# Reading an Antibody Interface Through Its Mutations

Target, a MoaD/ThiS family protein from Actinomycetospora: MSTPTPGHATVRYFGGAKTVAGTASEQVSLALGTTVEDLVATLTDTHGHALARVFAASSFLLDEVALHERTAVVHDGAFLDVLPPSAGG

Starting binder, an antibody Fv with heavy chain (H:) and light chain (L:): VH: EVQLVESGGGLVQPGGSLRLSCAASGFTSSDFDIHWVRQAPGKGLEWVASIDTLVDLTSYADSVKGRFTISADTSKNTAYLQMNSLRAEDTAVYYCARVTVDSYDEDGLYYFQKKIYWGQGTLVTVSS VL: DIQMTQSPSSLSASVGDRVTITCRASQSVLIVLAWYQQKPGKAPKLLIYSASTLQSGVPSRFSGSRSGTDFTLTISSLQPEDFATYYCQQRLVPPFTFGQGTKVEIK

Predicted starting complex, target first:
Amino acid sequence: MSTPTPGHATVRYFGGAKTVAGTASEQVSLALGTTVEDLVATLTDTHGHALARVFAASSFLLDEVALHERTAVVHDGAFLDVLPPSAGG
Amino acid sequence: EVQLVESGGGLVQPGGSLRLSCAASGFTSSDFDIHWVRQAPGKGLEWVASIDTLVDLTSYADSVKGRFTISADTSKNTAYLQMNSLRAEDTAVYYCARVTVDSYDEDGLYYFQKKIYWGQGTLVTVSS
Amino acid sequence: DIQMTQSPSSLSASVGDRVTITCRASQSVLIVLAWYQQKPGKAPKLLIYSASTLQSGVPSRFSGSRSGTDFTLTISSLQPEDFATYYCQQRLVPPFTFGQGTKVEIK
Repeated sequence: MSTPTPGHATVRYFGGAKTVAGTASEQVSLALGTTVEDLVATLTDTHGHALARVFAASSFLLDEVALHERTAVVHDGAFLDVLPPSAGG
Repeated sequence: EVQLVESGGGLVQPGGSLRLSCAASGFTSSDFDIHWVRQAPGKGLEWVASIDTLVDLTSYADSVKGRFTISADTSKNTAYLQMNSLRAEDTAVYYCARVTVDSYDEDGLYYFQKKIYWGQGTLVTVSS
Repeated sequence: DIQMTQSPSSLSASVGDRVTITCRASQSVLIVLAWYQQKPGKAPKLLIYSASTLQSGVPSRFSGSRSGTDFTLTISSLQPEDFATYYCQQRLVPPFTFGQGTKVEIK
């Protein structure tokens, strides 16, 4: 018999994402099966549309591995890094 | 202590206009995300419109597009709903709701929590 | 527009009962779903956001879950103060539509 186990992910904001989010990192509680797109959408609902614009322009690392698809499941203890584009063009 | 107060409701004839106000006090941020939600007597909740002043983004329910305009004066911490070409089906209690985020530390971990503050509502009656 | 279909429209239950209310979205809203409680003559109160995150100050007997586009609000042991109408709302894309509500009556 499984019991729902709350999990947590750490979202880390780099560069301009840190300024818009107002923090270098935050903890987010996870339900089983939460994907990166779920996480991005709930962070947008919580923080607002300025952060949504940052997410749209950013690349992501999940546990330091470049993310190809946002449908990837975020496991308990995962790190999601938000990397806005560099100024180098 | 934070507070939202709606005003501007009343009795109006079909085709008339009213302007609702949502005055905020006690909030620390000058930018805000305000929603108008209405409830016809004995009916459910209906989302009407929202404004996010940080990015100047407005949105409307289909039932009010072209007739209602949401706006804000951030210097007065006040949002407005201009309601034109009013119809009987617009009769409702109108609530404003302000979405905010708070942060906290727990055991060395940094969290955010969403909060929604609601006014007490203002009644709009559209009747001949 | 995304329609939110709540069921049941009303229910009666006794103190201590487990109560389950469901809400179905007409298309994916990811996890961006909120639950509200409203008592007569009062403004709504946020209970749950992001499908399962309990708002600060809300008793732990309230919980939310998601399976695809189906969302569930559960009250594990109904209390007299839980007599109210409950609404879901999708908050992913405007218009941010509500379900039609579920009235919970205490026997």

All the structures here are computer models, and every verdict on binding is computed from them, not measured at the bench.

Residues are numbered sequentially along each chain, so antibody numbering schemes do not apply. Binder residues carry H: or L:, and target residues are called the target's. "The parent" is the best design so far, and a mutant replaces it only if it is predicted to bind better.

The modelled site has three neighboring parts. On a strand, the target's Gln27 meets the heavy chain's third loop (CDR-H3), where H:Phe112 also reaches the target's Thr23, Glu26 and His47. A helical face carrying the target's Glu37, Asp38, Ala41, Thr42 and Asp45 meets the light chain, and H:Lys114 also pairs with Asp45. The target's His49, Ala50 and Arg53 lie under the second heavy loop (CDR-H2).

## 1. H:Asp52 and L:Leu30

Problem: The mutant combines H:aspartate 52 to proline with L:leucine 30 to methionine. In the parent, H:Asp52 in CDR-H2 packs against the target's His49, and L:Leu30 in CDR-L1 against the target's Glu37. Label it gain, loss or neutral for predicted binding.

Solution: Loss, and a large one by prediction. The model no longer places the binder with confidence, so there are no new contacts to interpret. Proline does remove an acidic group beside a histidine, but the pair cannot be separated. The parent stays.

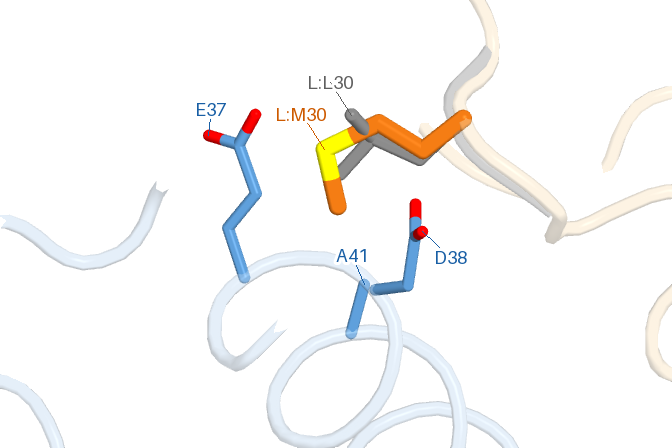
L:leucine 30 to methionine, laid onto the parent's pose near the target's Glu37, Asp38 and Ala41 (old side chain gray, new orange, target blue). Each close-up shows one of several predicted models, with close polar atoms joined by dashes; the discussion ignores those that don't recur across predictions.

## 2. H:Leu109

Problem: The mutation is H:leucine 109 to phenylalanine, in CDR-H3, where leucine lies against the target's Gln27. Does it damage the modelled interface?

Solution: No, predicted binding holds at about the same level. Phenylalanine keeps the contact with Gln27. One greasy side chain probably stands in for another here. A tie does not replace the parent, so leucine remains.

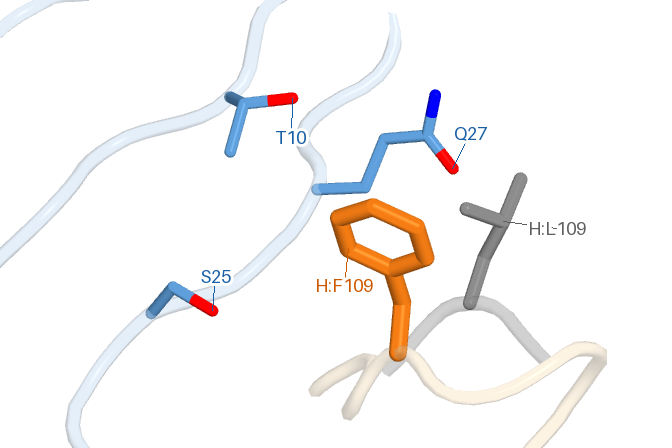
H:leucine 109 to phenylalanine, with the target's Thr10, Ser25 and Gln27.

## 3. H:Leu109 and H:Lys114

Problem: H:leucine 109 to phenylalanine returns, joined by H:lysine 114 to leucine. H:Lys114, also in CDR-H3, packs on the target's Asp45 and forms a salt bridge with it. True or false: this mutant is predicted to outperform the parent.

Solution: True, it is predicted to bind better. H:Leu114 now packs on the target's Thr46, as does L:Tyr49, while H:Phe109 touches His8 as well as Gln27. Since phenylalanine 109 alone made no difference, the gain likely needs leucine 114, perhaps because an apolar side chain suits this spot better than a charge. Both mutations enter the parent.

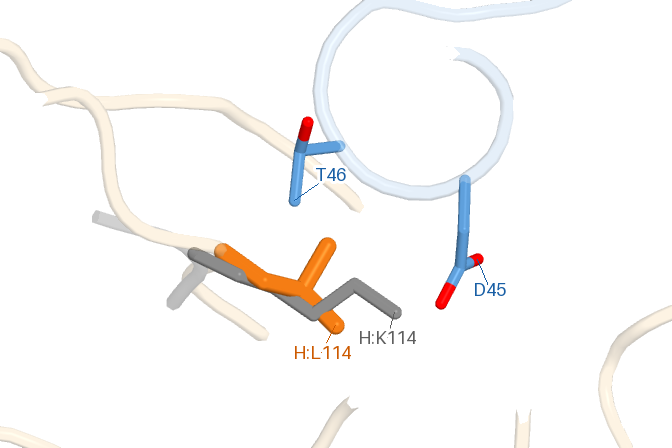
H:lysine 114 to leucine, with the target's Asp45 and Thr46.

## 4. L:Leu30

Problem: The mutation is L:leucine 30 to tryptophan. The leucine packs on the target's Glu37. Is the mutant a predicted gain, loss or neutral?

Solution: Loss, and again the predicted drop is large. No trustworthy placement of the binder emerges, so no contacts can be compared. Tryptophan is much bulkier than leucine, and may simply be too large here. The parent is unchanged.

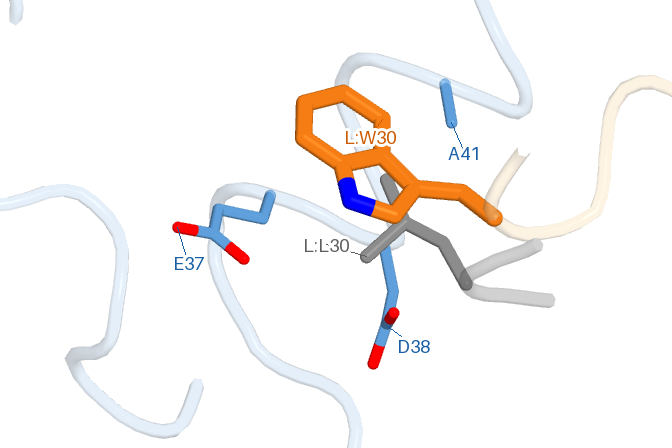
L:leucine 30 to tryptophan, with the target's Glu37, Asp38 and Ala41.

## 5. L:Tyr49

Problem: The mutation is L:tyrosine 49 to phenylalanine, which removes only a hydroxyl. This framework residue packs on the target's Thr46. Does the change damage the interface?

Solution: Yes, predicted binding suffers, by a plain margin. Phenylalanine still packs on Thr46, but the hydrogen bond between H:Asp52 and the target's His49 disappears from the model. The lost hydroxyl may matter, though the contacts do not show how. Tyrosine stays in the parent.

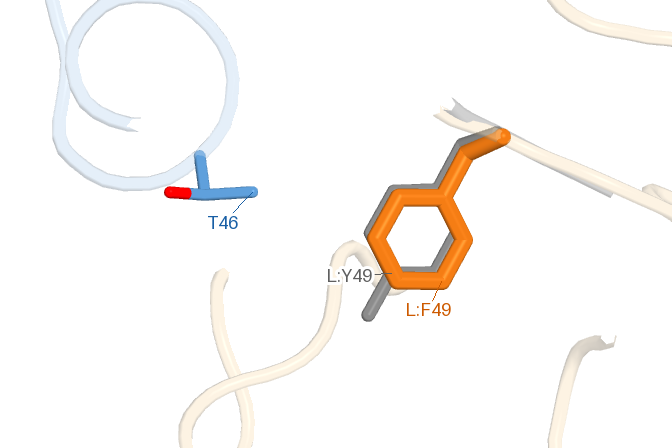
L:tyrosine 49 to phenylalanine, with the target's Thr46.

## 6. H:Tyr111

Problem: The mutation is H:tyrosine 111 to threonine, in CDR-H3. The tyrosine packs on the target's Gln27. True or false: the mutant is predicted to outperform the parent.

Solution: False, it is predicted to fall far behind. Threonine still touches Gln27, and H:Tyr110 picks up the target's Thr23, but H:Phe109 loses His8. Threonine is small and has no aromatic ring, so it probably covers less of the strand. The parent keeps its tyrosine.

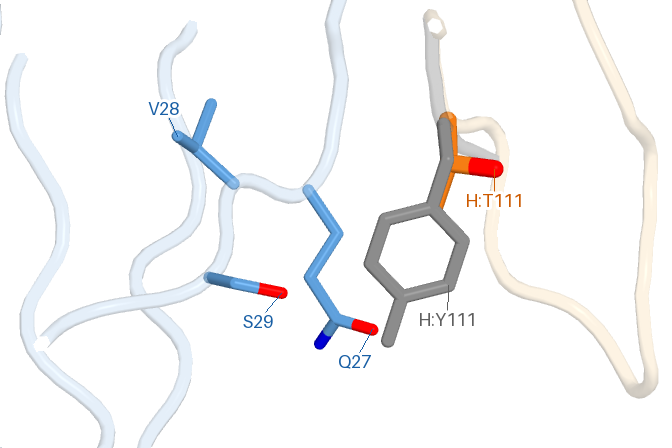
H:tyrosine 111 to threonine, with the target's Gln27, Val28 and Ser29.

## 7. H:Leu54 and H:Leu114

Problem: The mutant pairs H:leucine 54 to tyrosine with H:leucine 114 to phenylalanine. H:Leu54, in CDR-H2, only grazes the target's Ala50, while H:Leu114 packs on Thr46. Gain, loss or neutral?

Solution: Loss, with a large predicted drop. The model cannot settle the complex, so neither new side chain has contacts worth reading. Both mutations add bulk, which may crowd the interface, but the blame cannot be divided. The parent stands.

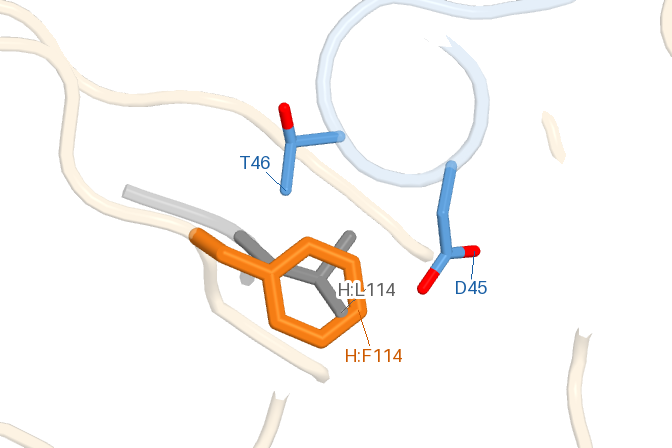
H:leucine 114 to phenylalanine, with the target's Asp45 and Thr46.

## 8. H:Tyr111 and L:Arg91

Problem: The mutant combines H:tyrosine 111 to asparagine with L:arginine 91 to histidine. H:Tyr111 packs on the target's Gln27. L:Arg91, in CDR-L3, packs on Asp45 and forms a salt bridge with it. Is the interface damaged?

Solution: Yes, and severely by prediction. The binder is modelled in a different pose, with L:His91 against the target's Gly88 and H:Asn111 without a lasting contact. Losing the arginine's firm positive charge beside Asp45 may contribute, but two mutations changed together. Neither is kept.

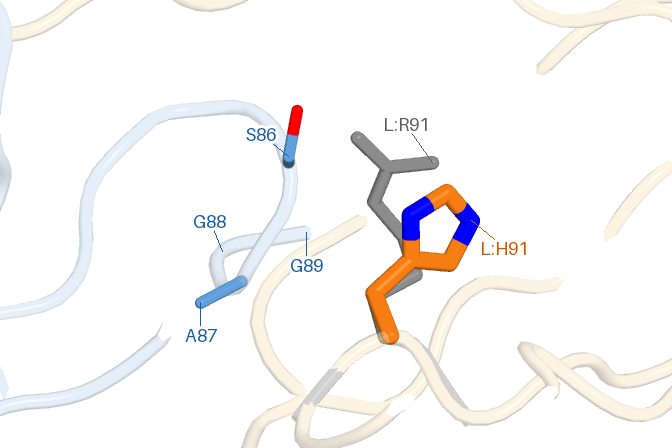
L:arginine 91 to histidine, the old binder laid onto the new pose, with the target's Ser86, Ala87, Gly88 and Gly89.

## 9. L:Leu30 and L:Val32

Problem: The mutant carries L:leucine 30 to glutamate and L:valine 32 to proline, both in CDR-L1. L:Leu30 packs on the target's Glu37, and L:Val32 on Ala41 and Asp45. True or false: it is predicted to outperform the parent.

Solution: False, it is predicted to do far worse. No reliable pose results. Glutamate brings negative charge to a target surface that is already acidic, so repulsion is a plausible part of the cause, with proline's share unknown. The parent is unchanged.

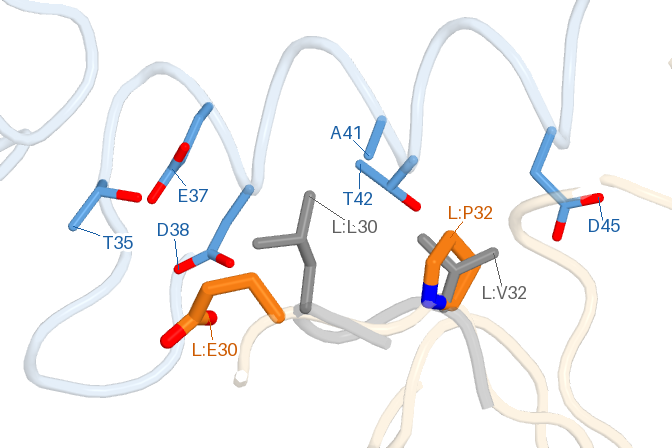
L:valine 32 to proline and L:leucine 30 to glutamate, laid onto the parent's pose near the target's Glu37, Asp38, Ala41 and Asp45.

## 10. L:Arg91

Problem: L:arginine 91 to tyrosine is tested alone. The arginine packs on the target's Asp45 and holds its salt bridge. Is this a predicted gain, loss or neutral?

Solution: Loss, and a large one in the predictions. The modelled pose shifts, and L:Tyr91 meets the target's Gly88 through a hydrogen bond between backbones. Tyrosine cannot replace the arginine's charge at Asp45, which likely matters. Arginine stays.

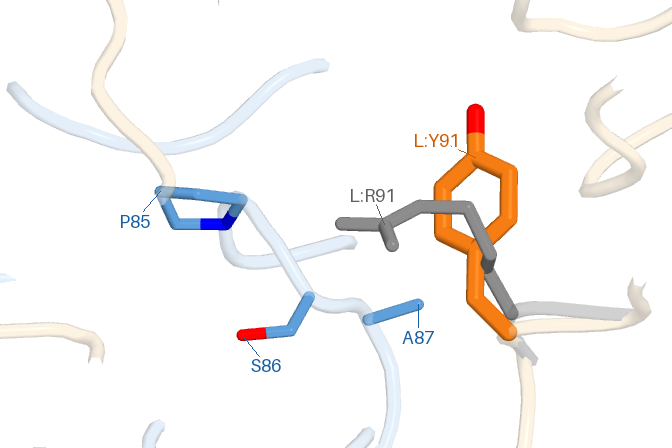
L:arginine 91 to tyrosine, the old binder laid onto the new pose, with the target's Pro85, Ser86 and Ala87.

## 11. H:Asp52 and H:Phe112

Problem: The mutant joins H:aspartate 52 to lysine with H:phenylalanine 112 to tyrosine. H:Asp52 hydrogen-bonds to the target's His49, and H:Phe112 packs on Thr23, Glu26 and His47. Does the pair damage the interface?

Solution: Yes, predicted binding falls a long way. The model has no dependable pose to inspect. Lysine reverses the charge facing His49 and tyrosine adds a polar group among packed residues. Either could hurt, and the test does not say which. The parent remains.

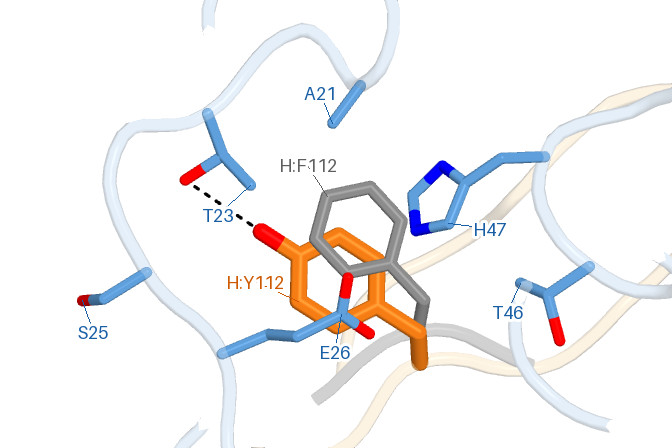
H:phenylalanine 112 to tyrosine, with the target's Thr23, Glu26 and His47.

## 12. H:Asp52 and L:Ile31

Problem: The mutant has H:aspartate 52 to glutamate and L:isoleucine 31 to glycine. H:Asp52 hydrogen-bonds to the target's His49, and L:Ile31, in CDR-L1, packs on Asp38 and Thr42. True or false: it is predicted to outperform the parent.

Solution: False, it is predicted to be plainly worse. H:Glu52 actually gains contacts, packing on Gly48 and His49 and hydrogen-bonding to His49's side chain and backbone. L:Gly31 merely grazes Asp38 and Thr42, L:Ser50 loses its hydrogen bond to Thr42, and H:Phe109 loses His8. Glycine's missing side chain is a likely weakness, though the mutations are not separated. Neither is carried forward.

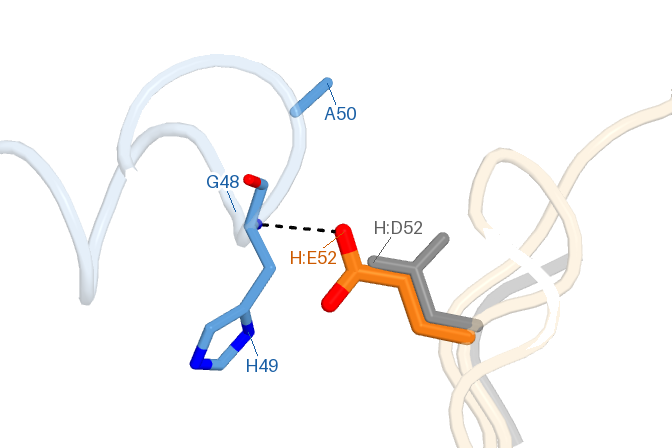
H:aspartate 52 to glutamate, with the target's Gly48, His49 and Ala50.

## 13. L:Ile31

Problem: The mutation is L:isoleucine 31 to leucine. The isoleucine packs on the target's Asp38 and Thr42. Gain, loss or neutral?

Solution: Gain, a plain one by prediction. Leucine keeps both contacts and adds the target's Ala31 and Thr34. L:Ser50 now packs on Thr42 instead of hydrogen-bonding to it. The wider apolar contact probably outweighs that lost bond. Leucine 31 joins the parent.

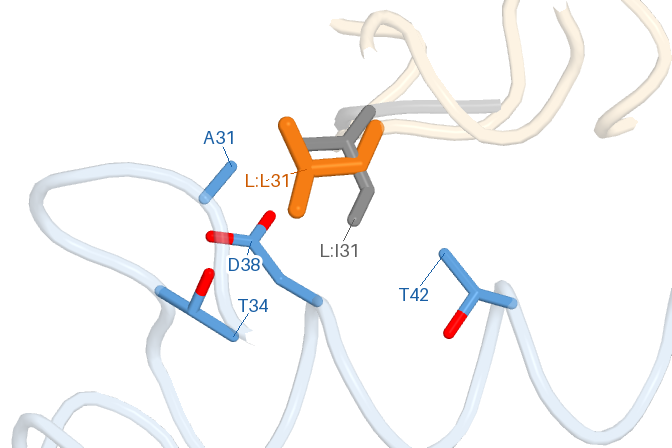
L:isoleucine 31 to leucine, with the target's Ala31, Thr34, Asp38 and Thr42.

## 14. H:Leu57 and L:Leu31

Problem: The mutant shortens two side chains: H:leucine 57 to valine and L:leucine 31 to valine. H:Leu57, in CDR-H2, packs on the target's His49. L:Leu31 packs on Ala31, Thr34, Asp38 and Thr42. Is the interface damaged?

Solution: Yes, predicted binding is plainly worse. H:Val57 only brushes Arg53, L:Val31 keeps Asp38 alone, and L:Ser50 no longer packs on Thr42. The smaller valines probably reach less of the target, but their separate costs are unknown. Both leucines stay.

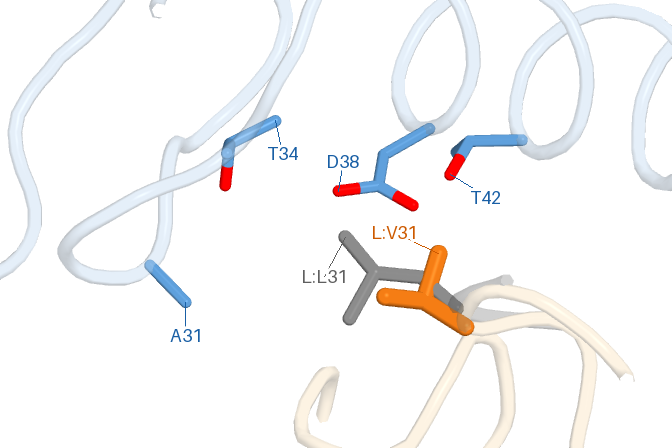
L:leucine 31 to valine, with the target's Ala31, Thr34, Asp38 and Thr42.

## 15. H:Val99 and L:Thr53

Problem: The mutant combines H:valine 99 to asparagine, in CDR-H3, with L:threonine 53 to asparagine, in CDR-L2. Neither original residue has a steady contact with the target. True or false: it is predicted to outperform the parent.

Solution: True, it is predicted to be better. Yet H:Asn99 still touches nothing steadily, and L:Asn53 only skims the target's Ser29. The contacts do not explain the gain, nor which mutation brings it. Both enter the parent.

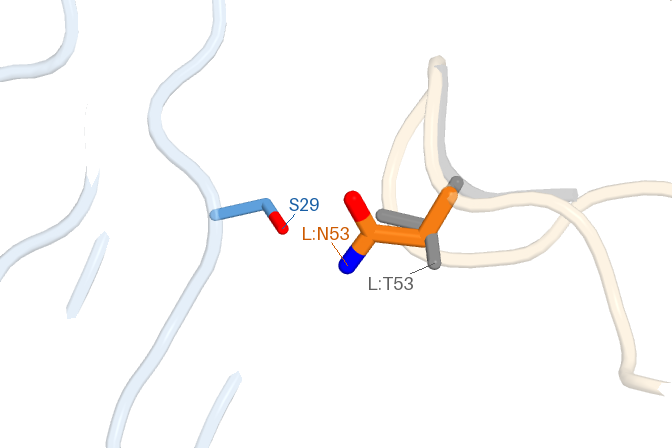
L:threonine 53 to asparagine, with the target's Ser29.

## 16. H:Thr100 and H:Asp102

Problem: The mutant has H:threonine 100 to serine and H:aspartate 102 to glutamate, both in CDR-H3. H:Thr100 lightly touches the target's Thr46, and H:Asp102 has no steady contact. Gain, loss or neutral?

Solution: Neutral: the two are predicted to tie. H:Ser100 touches Thr46 just as lightly, and H:Glu102 still has no steady partner. Each swap preserves the side chain's general character, away from the main contacts. The parent is kept.

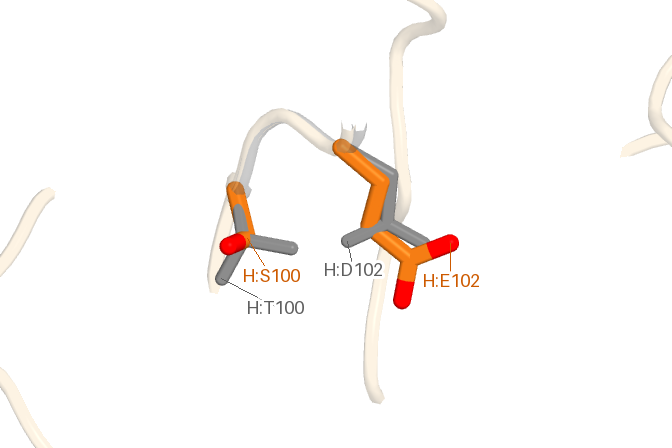
H:threonine 100 to serine and H:aspartate 102 to glutamate, with no target residue close enough to be drawn.

## 17. L:Leu31 and L:Ser52

Problem: The mutant restores isoleucine, L:leucine 31 to isoleucine, and adds L:serine 52 to aspartate in CDR-L2. L:Leu31 packs on the target's Ala31, Thr34 and Asp38, while L:Ser52 barely reaches Ala31. Does the pair damage the interface?

Solution: Yes, with a large predicted loss. L:Ile31 keeps only Asp38, and L:Asp52 still just grazes Ala31. L:Ser50 regains a hydrogen bond to Thr42, but L:Leu30 loses Asp38 and Ala41, and H:Tyr110 loses a backbone hydrogen bond to Gln27. Isoleucine was only plainly worse than leucine before, so aspartate may add harm near this acidic surface. The parent stays.

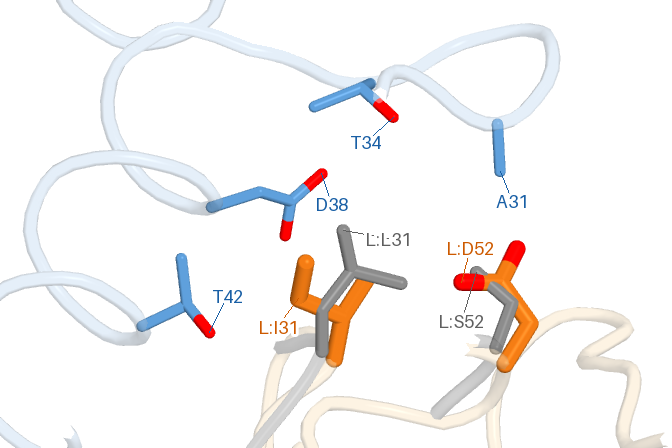
L:leucine 31 to isoleucine and L:serine 52 to aspartate, with the target's Ala31, Thr34, Asp38 and Thr42.

## The final design

The best design is the parent from problem 15. It carries H:Phe109, H:Leu114, H:Asn99, L:Leu31 and L:Asn53, and is predicted to be far better than the start.

Final binder, heavy and light chains: VH: EVQLVESGGGLVQPGGSLRLSCAASGFTSSDFDIHWVRQAPGKGLEWVASIDTLVDLTSYADSVKGRFTISADTSKNTAYLQMNSLRAEDTAVYYCARNTVDSYDEDGFYYFQLKIYWGQGTLVTVSS VL: DIQMTQSPSSLSASVGDRVTITCRASQSVLLVLAWYQQKPGKAPKLLIYSASNLQSGVPSRFSGSRSGTDFTLTISSLQPEDFATYYCQQRLVPPFTFGQGTKVEIK

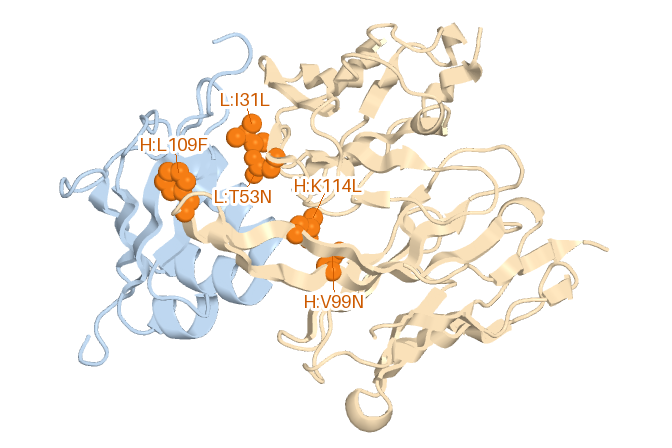
The whole final complex, target pale blue and binder pale orange, with the side chains that differ from the start as orange spheres.

## What this target wants from a binder

The predictions favor a positive charge facing the target's Asp45, supplied by L:Arg91. Tyrosine there costs a great deal by itself. H:Lys114 can give up its own bond to Asp45 for leucine while that arginine remains.

Against the helical face, they favor medium-sized apolar side chains. Leucine is the best residue tried at L:31, ahead of isoleucine, with valine and glycine also losing, though in pairs. At L:30, keep leucine: tryptophan fails alone, and methionine and glutamate fail in company. Avoid adding acid near Glu37 and Asp38, a caution that rests on paired mutations.

Along the strand, keep the aromatic H:Tyr111, since threonine alone is costly. H:109 accepts leucine or phenylalanine. Keep L:Tyr49 beside Thr46, hydroxyl included.

Near His49, H:Asp52 is the safest choice, as proline, lysine and glutamate all appear in losing pairs. Extra contacts do not guarantee a better prediction, as glutamate shows, and the asparagines at H:99 and L:53 are a reminder that some predicted gains have no visible explanation.